# Nanobody variants against a CENP-V/GFA domain-containing protein

The target, a CENP-V/GFA domain-containing protein: MIKGQCLCGAIQYEYLGEIEQSILCYCQHCKLAQGSVAGWNSPLDQSKFRIVQGIKYLKEYFHTEHKARVFCMECASPIYSYRKDLAGVIRLRLGTVTEGSIPAPTEEFFTEQKPDFLDIKK

The starting nanobody, numbered sequentially along the chain: QVQLVETGGGLVQPGGSLRLSCTASGFTFNDYVMNWVRQAPGKGLEWLSGIYEGGQLIYYADSVKGRFTISRDNAKNTLYLQMNSLQPDDTAVYFCAKSDGFPYTTEVSRGDFDYWGQGTQVTVSS

Predicted structure:
């Protein structure tokens, strides 16, 4: 139902569900990790999430003992993050989705760190 | 040069347990998904479980979830399947297989995996 990939296409994934939450996070860690004004993610049921190709290109960076950010080692695309102490959930980077529907943002976090220019019209 | 060798099959009574092993050589074990697949008499290939060490990605088919546990020992290049609460319909040849990703469905074919072991027979009979 949902499909996505890294920039170089080496990693491909599928999700057997719908994206129900669309989250923008403006915290400094999300900005630094993605080189962007925000992180854009959704918590997904890990049992429905499958890396279908390119498994060996997955690389993990543990920001803390329990939190990992997973990305493509060839092209650096961030794919998802997870916590070792929260089983069964991954947080997908919605910018990597190539097929399927993504709702408009339903939640925003750390809005005090949201740049004023993001309200650009047009 | 790639080899996958399964051991640990045999005859067991209903409700019993077995532990299968698969020793791998000829490739970088940690780089691939390692899988267990079975073929019951007169049936097609059924994917049971797959494991990739990175990201703690472990999946089970509904038919074995809660009864079977997949694990791997990367230092020994060995894949394991602990099978508990075995029933007669678990009777099959069990194969170890490597792949570049996880299969999408439990109905699989030989071409869905890069390499296969020779298989080990598991028979559950009273």
């Amino acid at each position: 139902m949902i499909k996505g990939q890294c920039l170089c296409g080496a990693i491909q994934y599928e999700y057997l569900g719908e994206i129900e939450q669309s989250i923008l996070c403006y915290c400094q860690h999300c900005k630094l990790a993605q080189g962007s004004v925000a992180g854009w993610n959704s918590p997904l049921d890990q049992s429905k999430f499958r890396i279908v190709q390119g498994i060996k290109y997955l690389k993990e960076y543990f920001h803390t003992e329990h939190k990992a950010r997973v990305f493509c080692m060839e092209c650096a695309s961030p794919i998802y993050s997870y916590r070792k102490d929260l089983a069964g959930v991954i947080r997908l980077r919605l910018g990597t989705v190539t097929e399927g529907s993504i709702p408009a943002p339903t939640e925003e976090f750390f809005t005090e760190q949201k740049p004023d220019f993001l309200d650009i019209k047009k | 040069q790639v080899q996958l060798v399964e051991t640990g099959g045999g005859l067991v009574q209903p409700g019993g347990s077995l532990r299968l092993s698969c020793t791998a050589s000829g490739f970088t074990f940690n780089d691939y998904v390692m899988n267990w697949v079975r073929q019951a008499p007169g049936k097609g290939l059924e994917w049971l479980s797959g494991i990739y060490e990175g990201g703690q990605l472990i999946y089970y088919a509904d038919s074995v979830k809660g009864r079977f546990t997949i694990s791997r020992d990367n230092a020994k290049n060995t894949l394991y399947l602990q099978m508990n609460s075995l029933q007669p319909d678990d009777t099959a040849v069990y194969f170890c297989a490597k792949s570049d990703g996880f299969p999408y469905t439990t109905e699989v074919s030989r071409g869905d995996f890069d390499y296969w072991g020779q298989g080990t027979q598991v028979t559950v009979s009273s």

All structures and effects on binding described here were predicted by computer, not measured.

## Round 1: Tyr59Met

Swapping the binder's Tyr59 for methionine weakened the modelled interaction. This CDR2 tyrosine had rested against target Ser47, Phe49 and Arg50 and hydrogen-bonded to the Phe49 backbone. The variant could not be placed reliably, but methionine has neither ring nor hydroxyl, so it probably could not do both jobs.

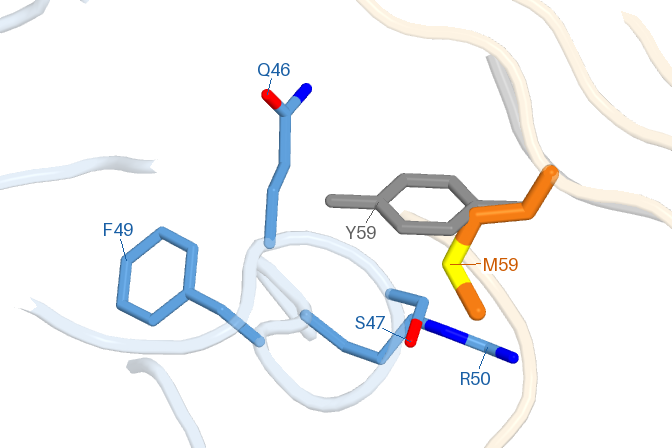
Tyr59Met overlaid on the earlier pose, with the old side chain gray, the new one orange, and target Gln46, Ser47, Phe49 and Arg50 blue. Each close-up shows one of several predicted models, with close polar atoms joined by dashes; the text counts only contacts that most of the models share.

## Round 2: Gly101Ala

Gly101Ala, in CDR3, also gave a weaker predicted interaction than the start. The glycine had only grazed the target strand at Ile51, Val52 and Gln53. Alanine's contacts were uncertain. Its methyl group may have crowded the strand or disfavored a loop shape open to glycine.

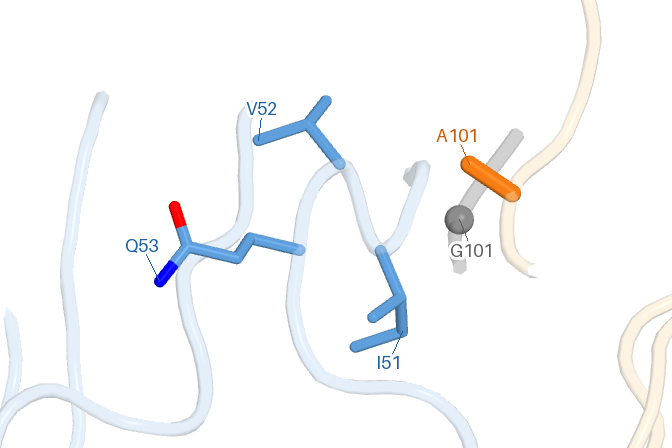
Gly101Ala beside target Ile51, Val52 and Gln53.

## Round 3: Ser99Thr+Asp100Asn

With Ser99Thr+Asp100Asn, the modelled interaction became much weaker. Binder Ser99 had only brushed target Ile55, whereas Asp100 had made backbone-to-backbone hydrogen bonds with target Gly54 and Ile55, and its side chain had bonded to the Gly54 backbone. No dependable pose emerged. These conservative swaps may have disturbed that network, though neither was tested alone.

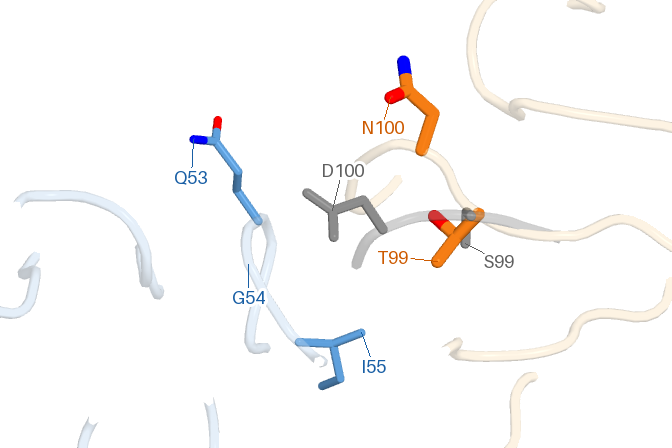
Ser99Thr+Asp100Asn overlaid on the earlier pose, with target Gln53, Gly54 and Ile55.

## Round 4: Gly101Met

Gly101Met sharply weakened the predicted interaction. It put a long side chain where glycine had skimmed target Ile51 to Gln53, and the resulting arrangement was unclear. Methionine cost more than alanine had, which suggested a shortage of room. Light contact need not mean a cavity waiting to be filled.

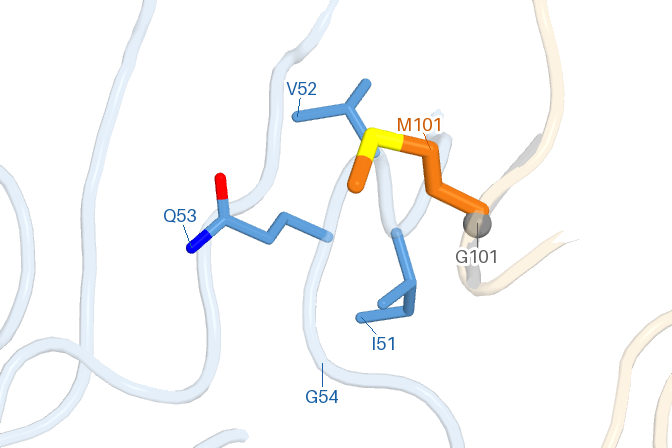
Gly101Met overlaid on the earlier pose, with target Ile51, Val52, Gln53 and Gly54.

## Round 5: Tyr59Asp

Tyr59Asp left the modelled interaction far weaker than that of the start. There was no trustworthy structure to inspect, but aspartate was probably too short to replace tyrosine along target Ser47, Phe49 and Arg50. Any attraction between its negative charge and Arg50 apparently failed to compensate.

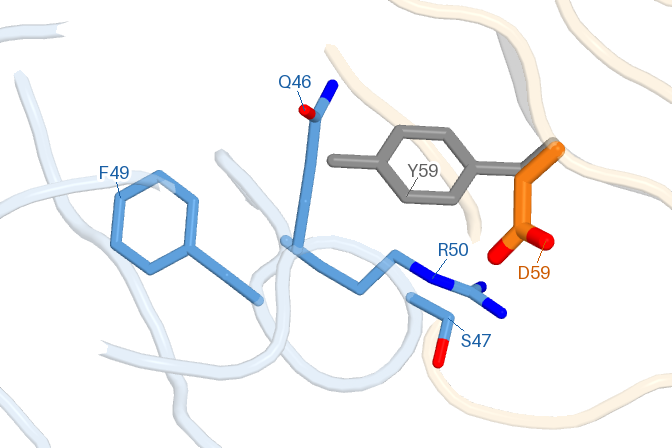
Tyr59Asp overlaid on the earlier pose, with target Gln46, Ser47, Phe49 and Arg50.

## Round 6: Asp31Tyr

The CDR1 swap Asp31Tyr made the computed interaction weaker. Aspartate had lain against target Lys56, while the tyrosine's position remained unresolved. An acidic side chain complements lysine, so losing the charge was one plausible cause and the added bulk another.

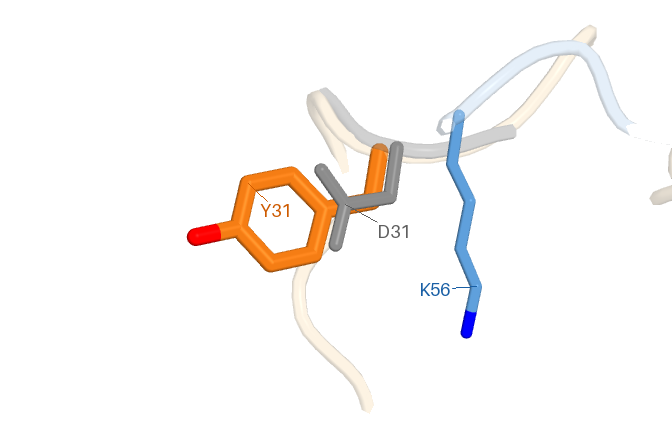
Asp31Tyr overlaid on the earlier pose, next to target Lys56.

## Round 7: Phe102Met

The predicted interaction weakened with Phe102Met. In CDR3, phenylalanine had leaned on target Arg50 while its backbone hydrogen-bonded to that of Ile51. Methionine's contacts could not be assigned. It offers the same backbone groups, so the flat ring probably mattered, either for packing or for steadying the loop.

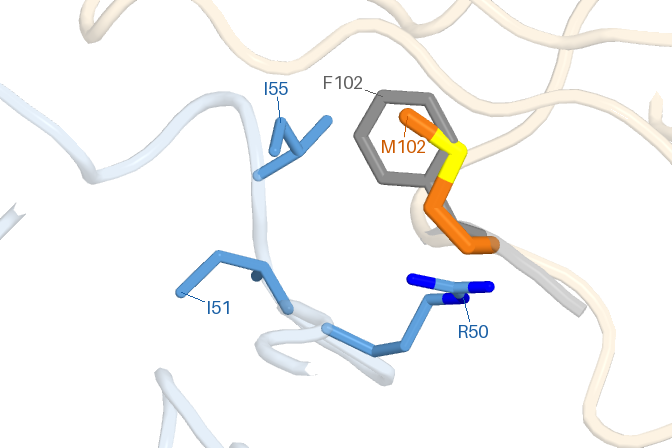
Phe102Met with target Arg50, Ile51 and Ile55.

## Round 8: Gly55Lys+Gly101Tyr

Gly55Lys+Gly101Tyr greatly weakened the modelled interaction, and the start remained the running best. The backbone of binder Gly55 had hydrogen-bonded to target Glu60, and Gly101 had lain lightly along target Ile51 to Gln53. The variant had no reliable placement. Crowding at position 101 would fit the alanine and methionine results, but the lysine's share could not be separated.

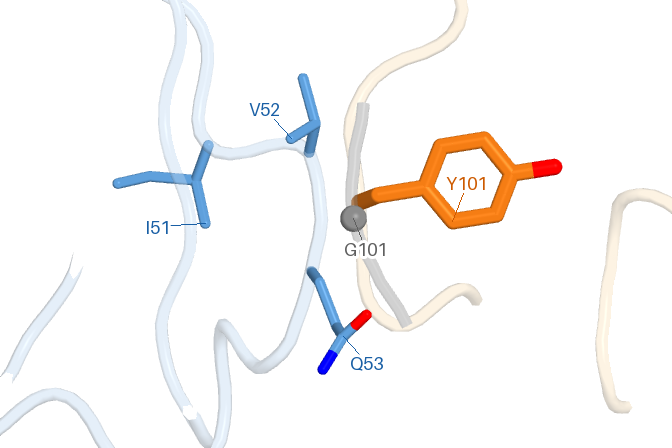
Gly101Tyr beside target Ile51, Val52 and Gln53.

## Round 9: Tyr104Asn

Tyr104Asn strengthened the modelled interaction and became the running best. The CDR3 tyrosine had packed against target Glu14 and Leu16, and asparagine replaced that packing with a hydrogen bond to Glu14. An amide can donate such a bond to a carboxylate, but the gain may also have come from removing a ring too bulky for the site.

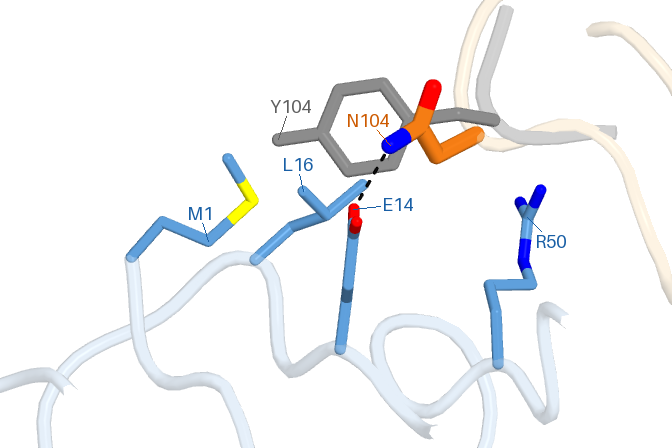
Tyr104Asn with target Met1, Glu14, Leu16 and Arg50.

## Round 10: Asp31Gly+Tyr32Phe

Added to the Asn104 design, Asp31Gly+Tyr32Phe made the predicted interaction much weaker. Binder Asp31 had contacted target Lys56, and Tyr32 had only brushed Ile55 and Lys56. The new contacts were uncertain. Losing the acid beside Lys56 echoed round 6, although a more flexible CDR1 or the missing hydroxyl could also have contributed.

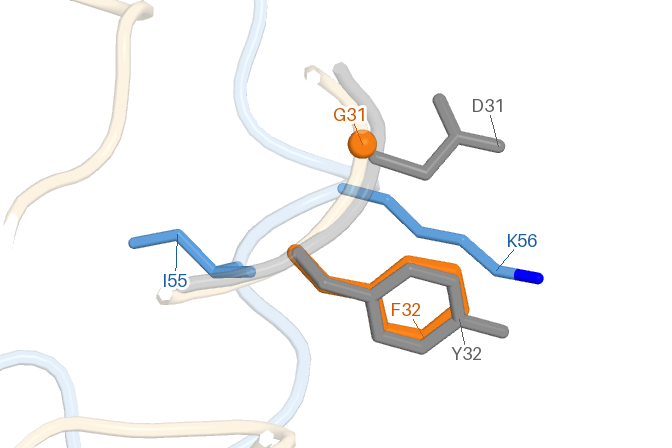
Asp31Gly+Tyr32Phe overlaid on the earlier pose, with target Ile55 and Lys56.

## Round 11: Gln56Gly+Asp100Glu

Gln56Gly+Asp100Glu gave a weaker modelled interaction than the running best. At binder position 56, glycine kept the backbone hydrogen bond to target Gln46 but lost glutamine's packing against Tyr82. Binder Glu100 kept the backbone bonds with target Gly54 and Ile55 but lost the side-chain bond to Gly54, perhaps because it was too long.

Elsewhere, binder Tyr52 gained contact with target Leu58, which did not offset the losses. The surviving backbone bonds suggested that at least one of the two original side chains mattered in its own right.

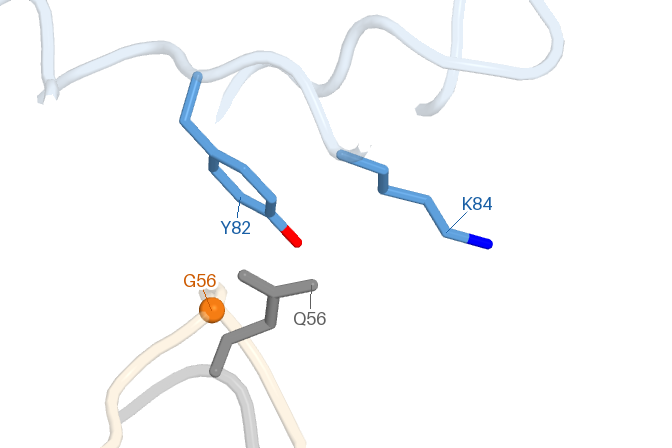
Gln56Gly with target Tyr82 and Lys84.

## Round 12: Tyr52Ser+Glu53Asn

With Tyr52Ser+Glu53Asn, the computed interaction grew stronger, and both CDR2 swaps joined Asn104 in the running best. Tyrosine had packed against target Ile55 and hydrogen-bonded to its backbone, and serine kept only the packing. Binder Glu53 had made no lasting contact, while Asn53 lightly touched target Ile55 and Lys56.

Those local changes hardly explained the gain. Nearby, however, binder Gln56 acquired hydrogen bonds to target Gln46 and Tyr80, and binder Leu57 settled against Gln46. The pair may have let the loop seat better, though neither swap could be credited alone.

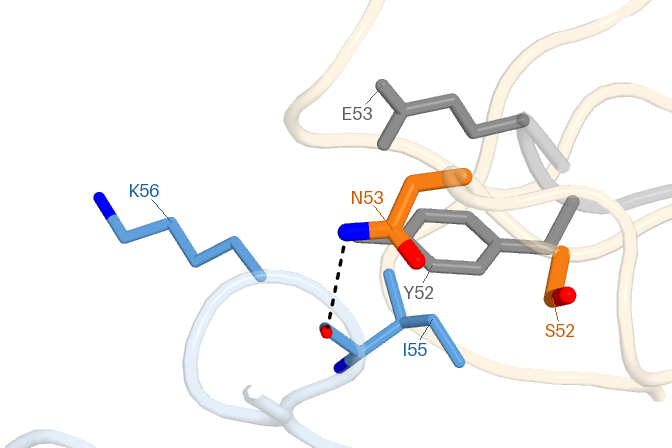
Tyr52Ser+Glu53Asn beside target Ile55 and Lys56.

## Round 13: Tyr59Ser

Tyr59Ser weakened the predicted interaction by a wide margin. In the running best, this tyrosine had hydrogen-bonded to the backbones of target Gln46 and Phe49 and lain against Ser47, Phe49 and Arg50. The variant's pose was unresolved. Serine also has a hydroxyl, but presumably lacked the reach and packing surface that the ring supplied.

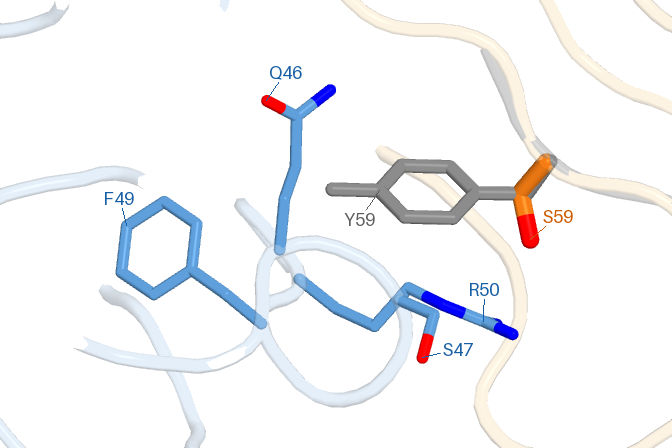
Tyr59Ser overlaid on the earlier pose, with target Gln46, Ser47, Phe49 and Arg50.

## Round 14: Asn104Leu

Asn104Leu made the modelled interaction stronger and was carried forward. It exchanged the hydrogen bond to target Glu14 for packing against Glu14, Arg50 and Val52. Glutamate and arginine have hydrocarbon stems that can form a nonpolar surface together with valine. Taken with round 9, this suggested a site suited to a medium-sized side chain, preferably a nonpolar one.

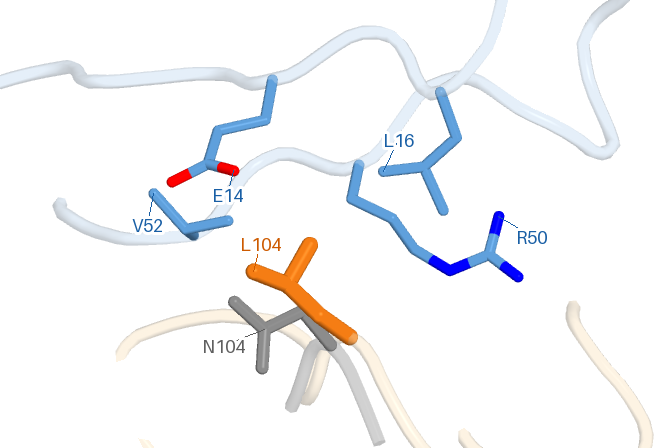
Asn104Leu with target Glu14, Leu16, Arg50 and Val52.

## Round 15: Leu104Ile

Leu104Ile left the predicted interaction essentially unchanged, so the running best kept leucine. Isoleucine touched target Arg50 but lost the packing against Glu14 and Val52. The contacts did not explain the tie, though similar size and nonpolar character may have counted for more than exact shape.

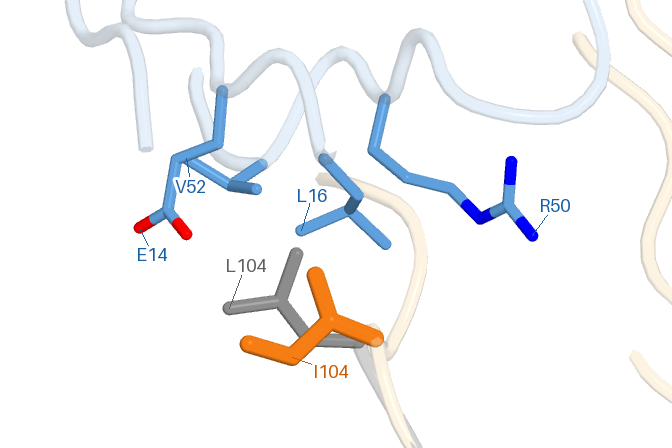
Leu104Ile with target Glu14, Leu16, Arg50 and Val52.

## Round 16: Asp100Ser+Phe102Val

Asp100Ser+Phe102Val produced a far weaker modelled interaction. Binder Asp100 had rested on target Gln53 and hydrogen-bonded with Gly54 and Ile55, while Phe102 had engaged target Ile51 through packing and a backbone bond. The variant could not be positioned with confidence. Shortening both side chains may have undermined CDR3 along this stretch, but their separate effects were unknown.

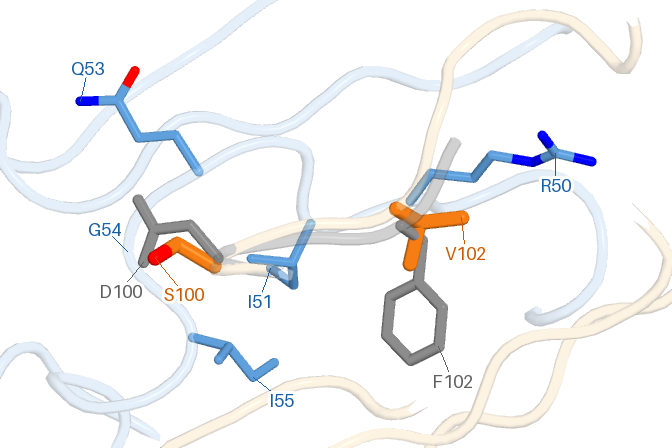
Asp100Ser+Phe102Val with target Arg50, Ile51, Gln53, Gly54 and Ile55.

## Tyr52Ser+Glu53Asn+Tyr104Leu

The best design overall differed from the start by Tyr52Ser+Glu53Asn+Tyr104Leu. Its modelled interaction was far stronger, and its interface was predicted with moderate confidence.

Final sequence: QVQLVETGGGLVQPGGSLRLSCTASGFTFNDYVMNWVRQAPGKGLEWLSGISNGGQLIYYADSVKGRFTISRDNAKNTLYLQMNSLQPDDTAVYFCAKSDGFPLTTEVSRGDFDYWGQGTQVTVSS

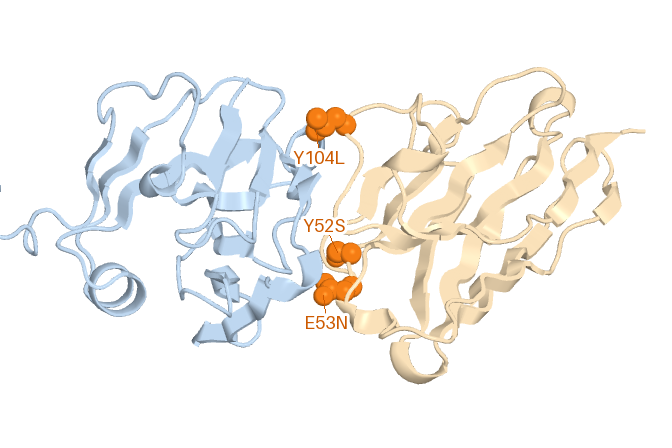
The whole final complex, with the target pale blue, the binder pale orange, and the side chains changed by Tyr52Ser+Glu53Asn+Tyr104Leu as orange spheres.

## What this target wants from a binder

The predictions favored a CDR3 that followed target Ile51 to Ile55 through backbone hydrogen bonds, with aspartate at binder position 100, glycine at 101 and phenylalanine at 102. At 104, they favored a medium-sized nonpolar residue, leucine or isoleucine, against target Arg50.

In CDR2, they favored Tyr59, with its ring against target Ser47 and Arg50 and its hydroxyl reaching the target backbone. Binder Ser52 and Asn53 were favored as a pair, in a loop where Gln56 met target Gln46, Tyr80 and Tyr82, and Leu57 met Gln46. In CDR1, the best design kept acidic Asp31 beside target Lys56 and nonpolar Val33 against Ile55, although Val33 was never varied.

The predictions argued against adding a side chain at binder position 101 or removing the ring at 59 or 102. Every variant that replaced Asp31 or Asp100 also had a weaker modelled interaction, although Asp100 was only ever changed alongside another residue.